The target was the bacterial ribonuclease VapC, a toxin of the VapBC toxin–antitoxin family, and the binder was a nanobody of 119 residues.

Target sequence: MTVVDTNVLIDIFSDDPTWARWSTEQVIAAGNAGPVVTTPINYAELSARFDKRSDLTAWLDRLEVKLEETPPDALFRAGKAFAAYRESGGPRTSLLADFLIGAHAEVIGHAILTRDTRRFRTYFPAVRLIAPDTP

Starting nanobody: QVQLVESGGGLVQPGGSLRLSCAASGSDSILHIMGWYRQAPGEQRESVASMGRTGVTMYADSVKGRFTISRDNAKNTVALQMNSLKPEDTAVYYCHALTEHRGRFSEYWGQGTQVTVSS

Modelled complex:
């Protein structure tokens, strides 16, 4: 089971000349291995690029990517991780999205398909990351 | 805005072939992905095949090996070569495009063309 990150989906939607093939192949491979989902935070990030929600929904359906609700345990875990980050001197206005996505995957037990492993590695080291530089 | 016009549908016997074509016009937009969906009566619309400007393709499992998508970026056209047609391929086939204008994605659909596979 896999959470697909925003950057991978944008690669596909924009037919990115560098990453579209890799990102498409990885979404297909993840779907062959099990359910593929995106989180409410990823959906919100994608929504910035679409004028109509129905268009975004149709594309996710085409990729067989389901919107998965974030359970309360993951919301709480994200809040605790964000608080720890701020206590270590992190900026107050950044990265809550990363903690929400990471905690969602951690609590449910999903891998994350992403091109930006730095979003998750520090505070969610047990979450398996699928990225271009991983075997 | 983008307009999509399909052609090439028709009636064919099982095992036969058809070639669908779709032309895009009126575009101030980048046409990232073009492709085909189909819908049989009483069923949900399903993806058949798609191709990006860079040549990245996706096919539904039910059509792999029988259908081939191709694209002419200079003419803004996409085509679907359908071989070894079966009665279950009978549907209205819709051209589809994912476009970008000023950083925003939009989808456009053709009016559809009927494909009927019957003896």
């Amino acid at each position: 089971m896999t959470v697909v990150d925003t950057n991978v989906l944008i690669d596909i939607f924009s037919d990115d000349p560098t990453w579209a093939r890799w990102s498409t192949e990885q979404v297909i491979a993840a779907g062959n291995a099990g359910p593929v989902v995106t989180t409410p935070i990823n959906y919100a990030e994608l929504s910035a690029r679409f004028d109509k929600r129905s268009d975004l929904t149709a594309w996710l359906d085409r990729l067989e990517v389901k919107l998965e609700e974030t359970p309360p345990d993951a919301l709480f875990r994200a809040g605790k991780a964000f608080a720890a980050y701020r206590e270590s001197g992190g900026p107050r206005t950044s990265l809550l999205a990363d903690f929400l996505i990471g905690a969602h995957a951690e609590v449910i037990g999903h891998a994350i398909l992403t091109r930006d492993t730095r979003r998750f590695r520090t505070y969610f080291p047990a979450v398996r990351l699928i990225a271009p530089d991983t075997p | 805005q983008v307009q999509l016009v399909e052609s090439g549908g028709g009636l064919v016997q099982p095992g036969g072939s058809l070639r669908l074509s779709c032309a895009a016009s009126g575009s101030d937009s980048i046409l990232h992905i073009m492709g085909w969906y189909r819908q049989a009566p009483g069923e949900q619309r399903e993806s058949v095949a798609s191709m990006g400007r860079t040549g990245v393709t996706m096919y539904a499992d039910s059509v792999k090996g029988r259908f081939t998508i191709s694209r002419d970026n200079a003419k803004n056209t996409v085509a679907l070569q359908m071989n070894s047609l079966k009665p279950e391929d009978t549907a209205v086939y819709y051209c589809h495009a994912l476009t970008e204008h000023r950083g925003r994605f939009s989808e456009y659909w053709g009016q559809g063309t009927q494909v009927t596979v019957s003896s």

The site was largely helical. It combined the target's nonpolar Phe13, Phe50 and Trp59 with its charged Asp15, Arg49, Asp55 and Arg62, and extended along a helix bearing Ala20, Arg21 and Thr24. Residues are numbered sequentially along each chain, not by an antibody scheme. All structures and binding effects described here came from computation rather than experiment.

## Mutant 1: positions 33 and 56

Ile33→Asp + Val56→Leu altered the nanobody's CDR1 and CDR2. Ile33 had rested on the target's Trp59, and Val56 against its Ala20, Arg21 and Thr24. Predicted affinity was greatly reduced, and the starting nanobody remained the working design. No reliable complex emerged. A charge beside tryptophan or crowding by leucine could have been responsible.

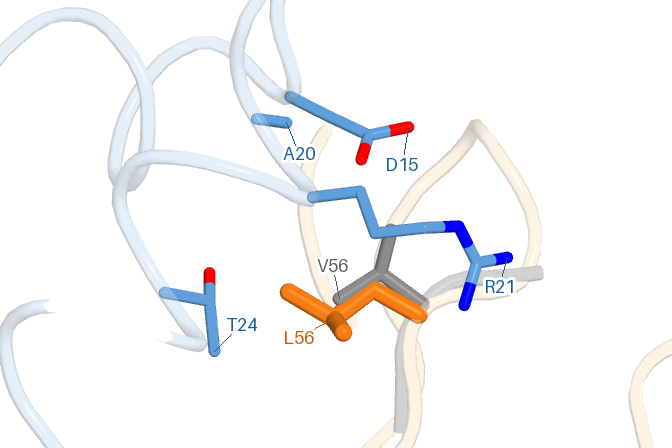
Val56→Leu is overlaid on the earlier pose near the target's Ala20, Arg21 and Thr24, with the old side chain gray, the new one orange and target residues blue. Each close-up shows one of several predicted models, with close polar atoms joined by dashes; the text goes by what most predictions agree on, which may be fewer bonds.

## Mutant 2: position 105

Phe105→Gly removed a CDR3 ring that lay against the target's Phe13, Ser14, Arg49 and Phe50, at a position hydrogen-bonded backbone to backbone with Arg49. The computed call was far worse, and the change was dropped. The nanobody could not be placed with confidence, suggesting that the ring anchored it.

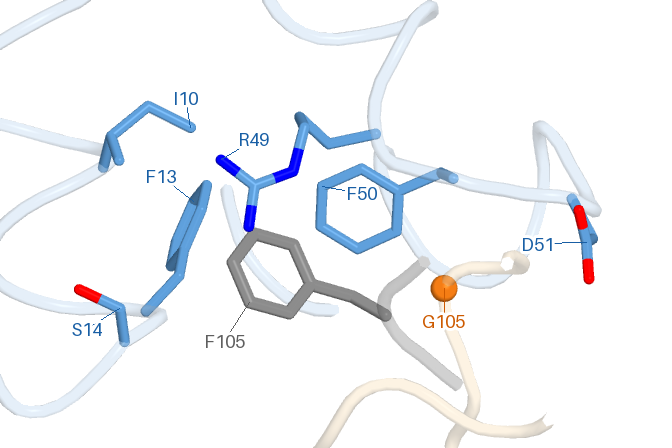
Phe105→Gly is overlaid on the earlier pose among the target's Phe13, Ser14, Arg49 and Phe50.

## Mutant 3: positions 54 and 58

Thr54→Ser + Met58→Ile fell in CDR2. Thr54 had touched the target's Asp15 and hydrogen-bonded to it through backbone and side chain, while Met58 reached the target's Thr24, Ile28 and Leu63. For predicted binding the pair was beneficial, and it entered the working design.

Ser54 kept the hydrogen bonds, Ile58 touched only Thr24, and the binder's His96 gained packing and a hydrogen bond with the target's Arg62. The smaller residues may have let the nanobody settle differently, though neither could be credited alone.

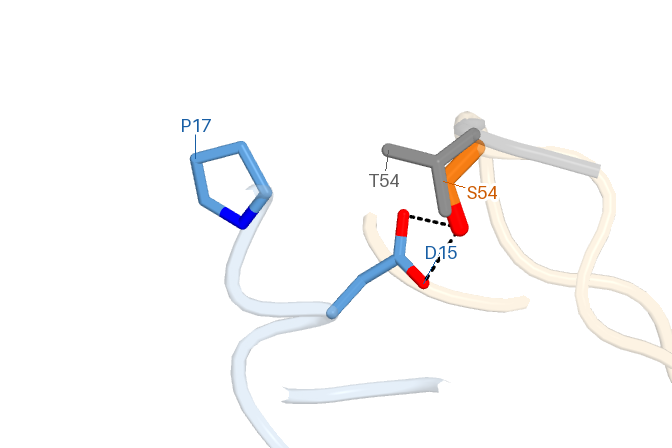
Thr54→Ser is shown beside the target's Asp15 and Pro17.

## Mutant 4: position 105

Phe105→Ile put a branched aliphatic group in place of the ring contacting the target's Phe13, Ser14, Arg49 and Phe50. Once it was introduced, the nanobody became a much weaker binder in the model, so Phe105 stayed. Isoleucine retained most of these neighbors but lost Ser14, and the binder's Ile33 left the target's Trp59. Hydrophobicity without the ring's shape was apparently insufficient.

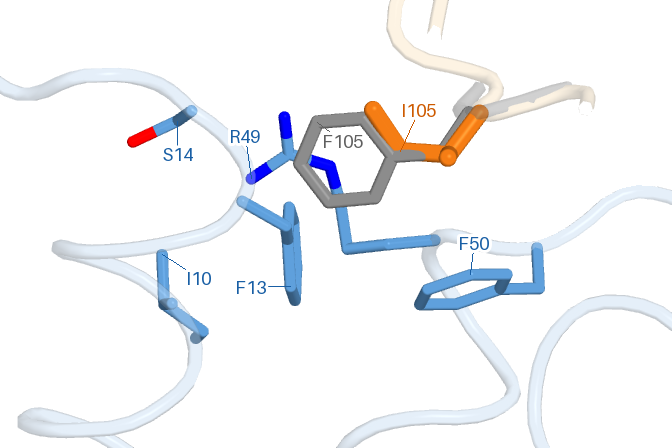
Phe105→Ile is shown among the target's Phe13, Ser14, Arg49 and Phe50.

## Mutant 5: position 105

Phe105→Tyr added a hydroxyl to the same ring, next to the target's Phe13 and Phe50. The change seemed to hurt predicted binding severely and was discarded. No dependable pose was found, perhaps because the pocket offered the hydroxyl neither room nor a partner.

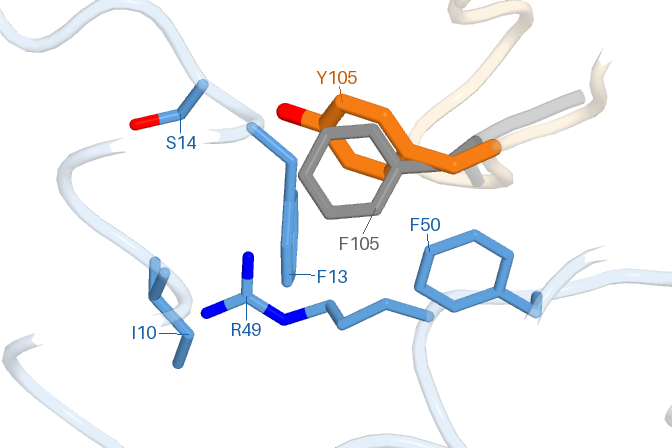
Phe105→Tyr is shown near the target's Ile10, Phe13 and Phe50.

## Mutant 6: positions 56 and 100

Val56→Gln + Glu100→Asp changed the CDR2 valine facing the target's Ala20, Arg21 and Thr24, and the CDR3 glutamate salt-bridged to its Arg49. Binding was expected to be much weaker than the working design's, which stood. The binding mode was uncertain. Glutamine may have been too large or polar, or aspartate too short to reach Arg49.

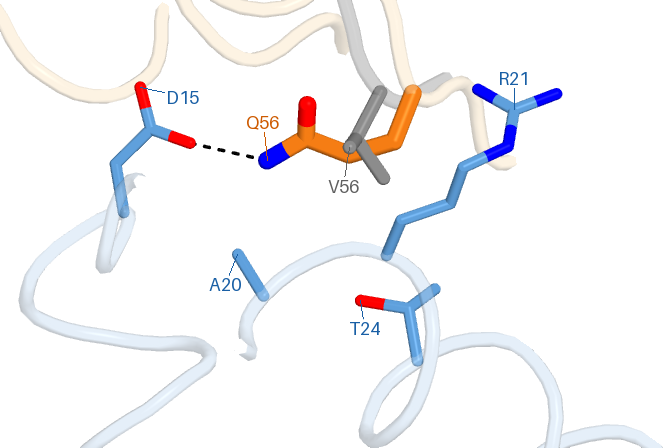
Val56→Gln is shown against the target's Ala20, Arg21 and Thr24.

## Mutant 7: position 55

Gly55→Thr added a side chain where CDR2 had only grazed the target's Arg21. Computed affinity was reduced, and glycine was kept. Threonine hydrogen-bonded to Arg21, but the binder's Ser54 lost its hydrogen bonds to the target's Asp15, and its Glu107 lost a salt bridge to the target's Arg62. The new bond probably came at the price of a displaced loop.

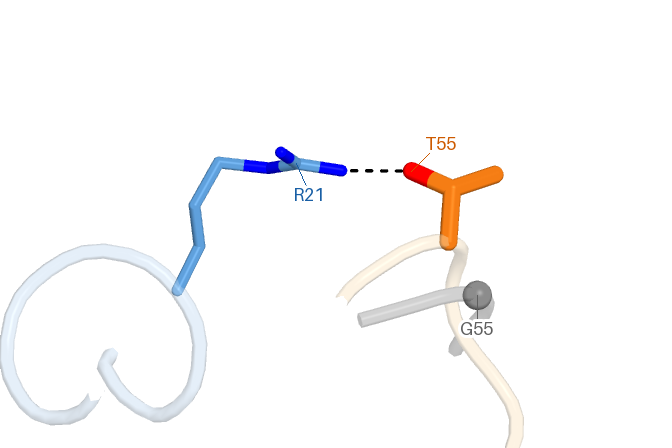
Gly55→Thr is shown beside the target's Arg21.

## Mutant 8: position 105

Phe105→Leu exchanged the ring touching the target's Phe13, Ser14, Arg49 and Phe50 for a smaller nonpolar group. The prediction came out far worse, leaving the working design as it was. Leucine held Arg49 and Phe50, backbone hydrogen bond included, but reached neither Phe13 nor Ser14. Like isoleucine, it seemed unable to span the pocket.

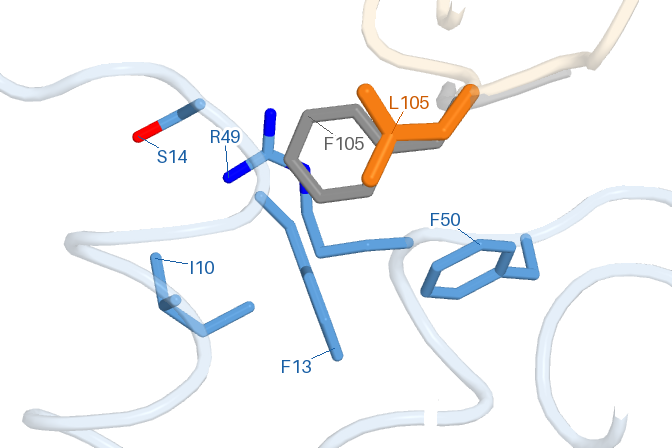
Phe105→Leu is shown among the target's Phe13, Ser14, Arg49 and Phe50.

## Mutant 9: position 33

Ile33→Pro replaced a CDR1 residue that now contacted both Phe13 and Trp59 of the target. As far as modelled binding went, it was highly detrimental and was not retained. No credible complex was obtained. Proline shortens the nonpolar reach and constrains the backbone, and either could have disturbed this aromatic contact.

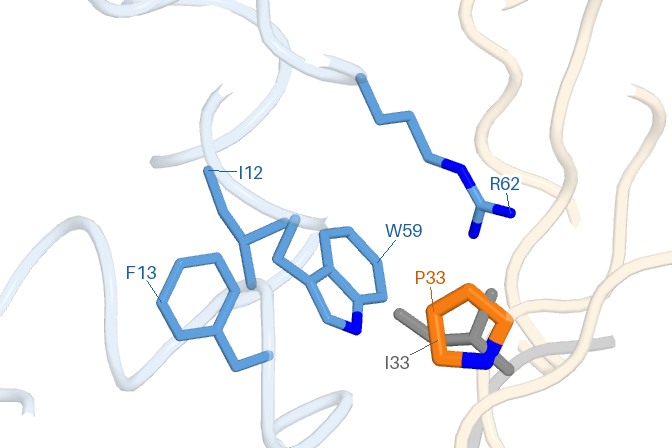
Ile33→Pro is shown near the target's Phe13 and Trp59.

## Mutant 10: positions 55 and 98

Gly55→Asp + Leu98→Tyr altered the glycine at the edge of the target's Arg21 and a CDR3 leucine lying on its Phe13 and Trp59. With both introduced, the nanobody became a far weaker predicted binder, and neither was kept. Its placement was unresolved. Aspartate may have strained CDR2, or tyrosine may have overfilled the space beside the aromatic rings.

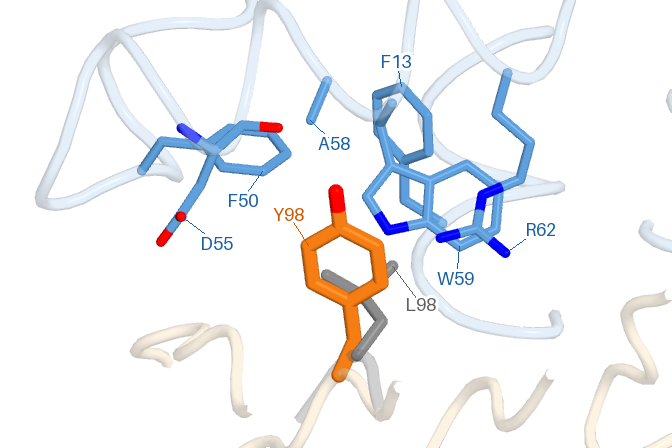
Leu98→Tyr is overlaid on the earlier pose near the target's Phe13 and Trp59.

## Mutant 11: position 107

Glu107→Val removed a CDR3 carboxylate that formed a salt bridge with the target's Arg62 but also sat close to its negatively charged Asp55. The residue also touched Asp55 and Trp59, with a backbone hydrogen bond to the former. The change seemed to help computed binding and joined the working design.

Valine preserved the packing and the backbone bond. The salt bridge disappeared, as did hydrogen bonds from the binder's Tyr37 and His96 to Arg62. Relief of the repulsion from Asp55 plausibly outweighed these losses.

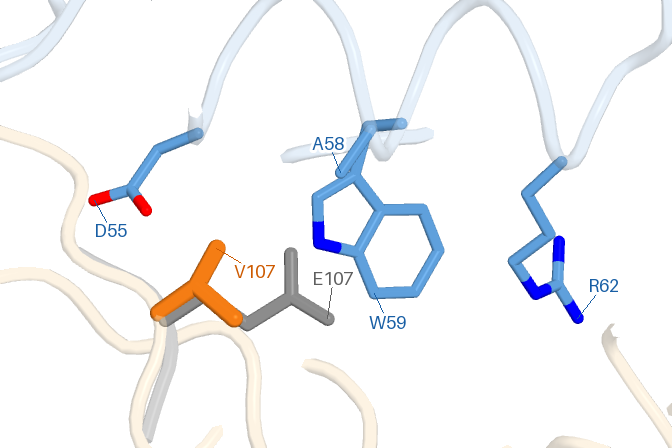
Glu107→Val is shown with the target's Asp55, Trp59 and Arg62.

## Mutant 12: position 52

Gly52→Met placed a long side chain where CDR2 had made only marginal contact with the target's Asp15. This mutant was expected to bind much more weakly than the working design and was set aside. Methionine reached the target's Ile12, Asp15 and Thr24, and the binder's His96 regained Arg62. These added contacts did not explain the decline, although crowding or backbone strain might.

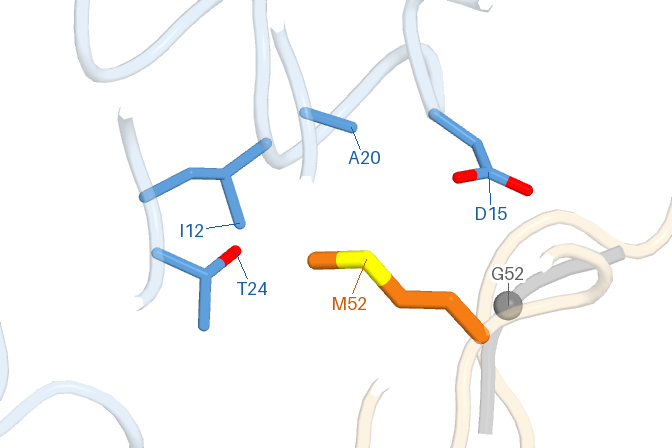
Gly52→Met is shown among the target's Ile12, Asp15 and Thr24.

## Mutant 13: position 55

Gly55→Val introduced a nonpolar branch at the glycine skimming the target's Arg21. Predicted affinity fell sharply, so glycine remained. Valine lay against the target's Ala20 and Arg21, but the side chain of the binder's Ser54 lost its hydrogen bond to Asp15. Threonine had also disrupted that bond, suggesting that the turn needed glycine's small size or flexibility.

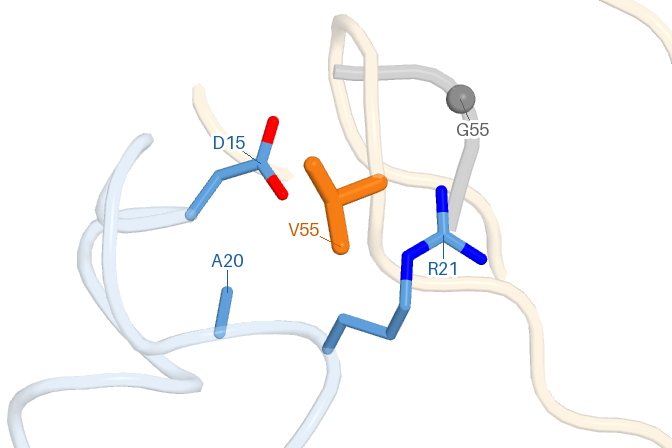
Gly55→Val is shown beside the target's Ala20 and Arg21.

## Mutant 14: positions 54 and 55

Ser54→Phe + Gly55→Pro changed both the serine hydrogen-bonded to the target's Asp15 and the glycine near its Arg21. The computed verdict was much worse, and the pair was rejected. Phenylalanine touched the target's Asp15 and Pro17 without hydrogen bonding, while proline made no lasting contact. Lost polar bonds, a stiffened turn or both could have accounted for this.

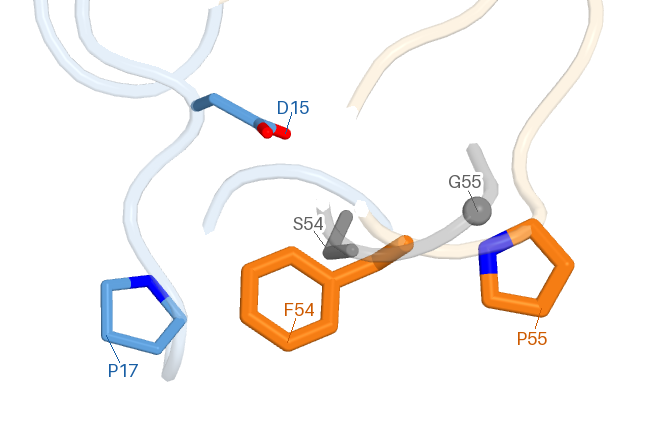
Ser54→Phe + Gly55→Pro is shown near the target's Asp15 and Pro17.

## Mutant 15: position 32

His32→Asn replaced a CDR1 ring that touched the target's Phe13 and Ser14 and hydrogen-bonded to the Ser14 backbone. For predicted binding it was beneficial, and it was carried forward. Asparagine still touched Ser14 but bonded to the backbone of Phe13 instead. The compact amide may have fitted this stretch of main chain more comfortably.

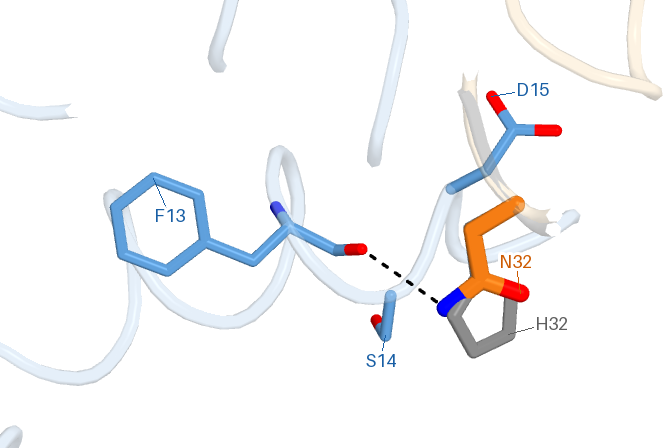
His32→Asn is shown with the target's Phe13, Ser14 and Asp15.

## The resulting design

The best design carried His32→Asn + Thr54→Ser + Met58→Ile + Glu107→Val. It was predicted to bind far better than the starting nanobody, with a confidently modelled interface.

Final nanobody: QVQLVESGGGLVQPGGSLRLSCAASGSDSILNIMGWYRQAPGEQRESVASMGRSGVTIYADSVKGRFTISRDNAKNTVALQMNSLKPEDTAVYYCHALTEHRGRFSVYWGQGTQVTVSS

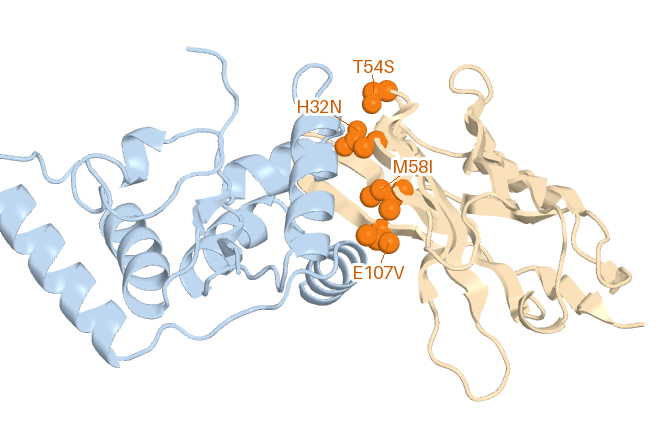
The final complex is shown with the target pale blue, the binder pale orange and the side chains that differ from the start as orange spheres.

## What the target wants from a binder

The predictions favored a nonpolar center, with the binder's Phe105 between the target's Phe13 and Phe50, and its Ile33 and Leu98 against the target's Trp59. Position 105 needed phenylalanine, since glycine, isoleucine, leucine and tyrosine all fared far worse. The binder's Leu98, Val56 and the salt-bridging Glu100 were changed only in pairs, so the case for keeping each was less certain.

Around this center, the models favored a small amide at binder position 32 for the target's backbone, a hydroxyl at 54 for its Asp15, and an uncharged residue such as valine at 107 beside its Asp55. Isoleucine at 58 was supported only together with Ser54. They disfavored proline at 33, a carboxylate near the target's Asp55, and the side chains tried in place of the binder's Gly52 and Gly55, even when these added contacts.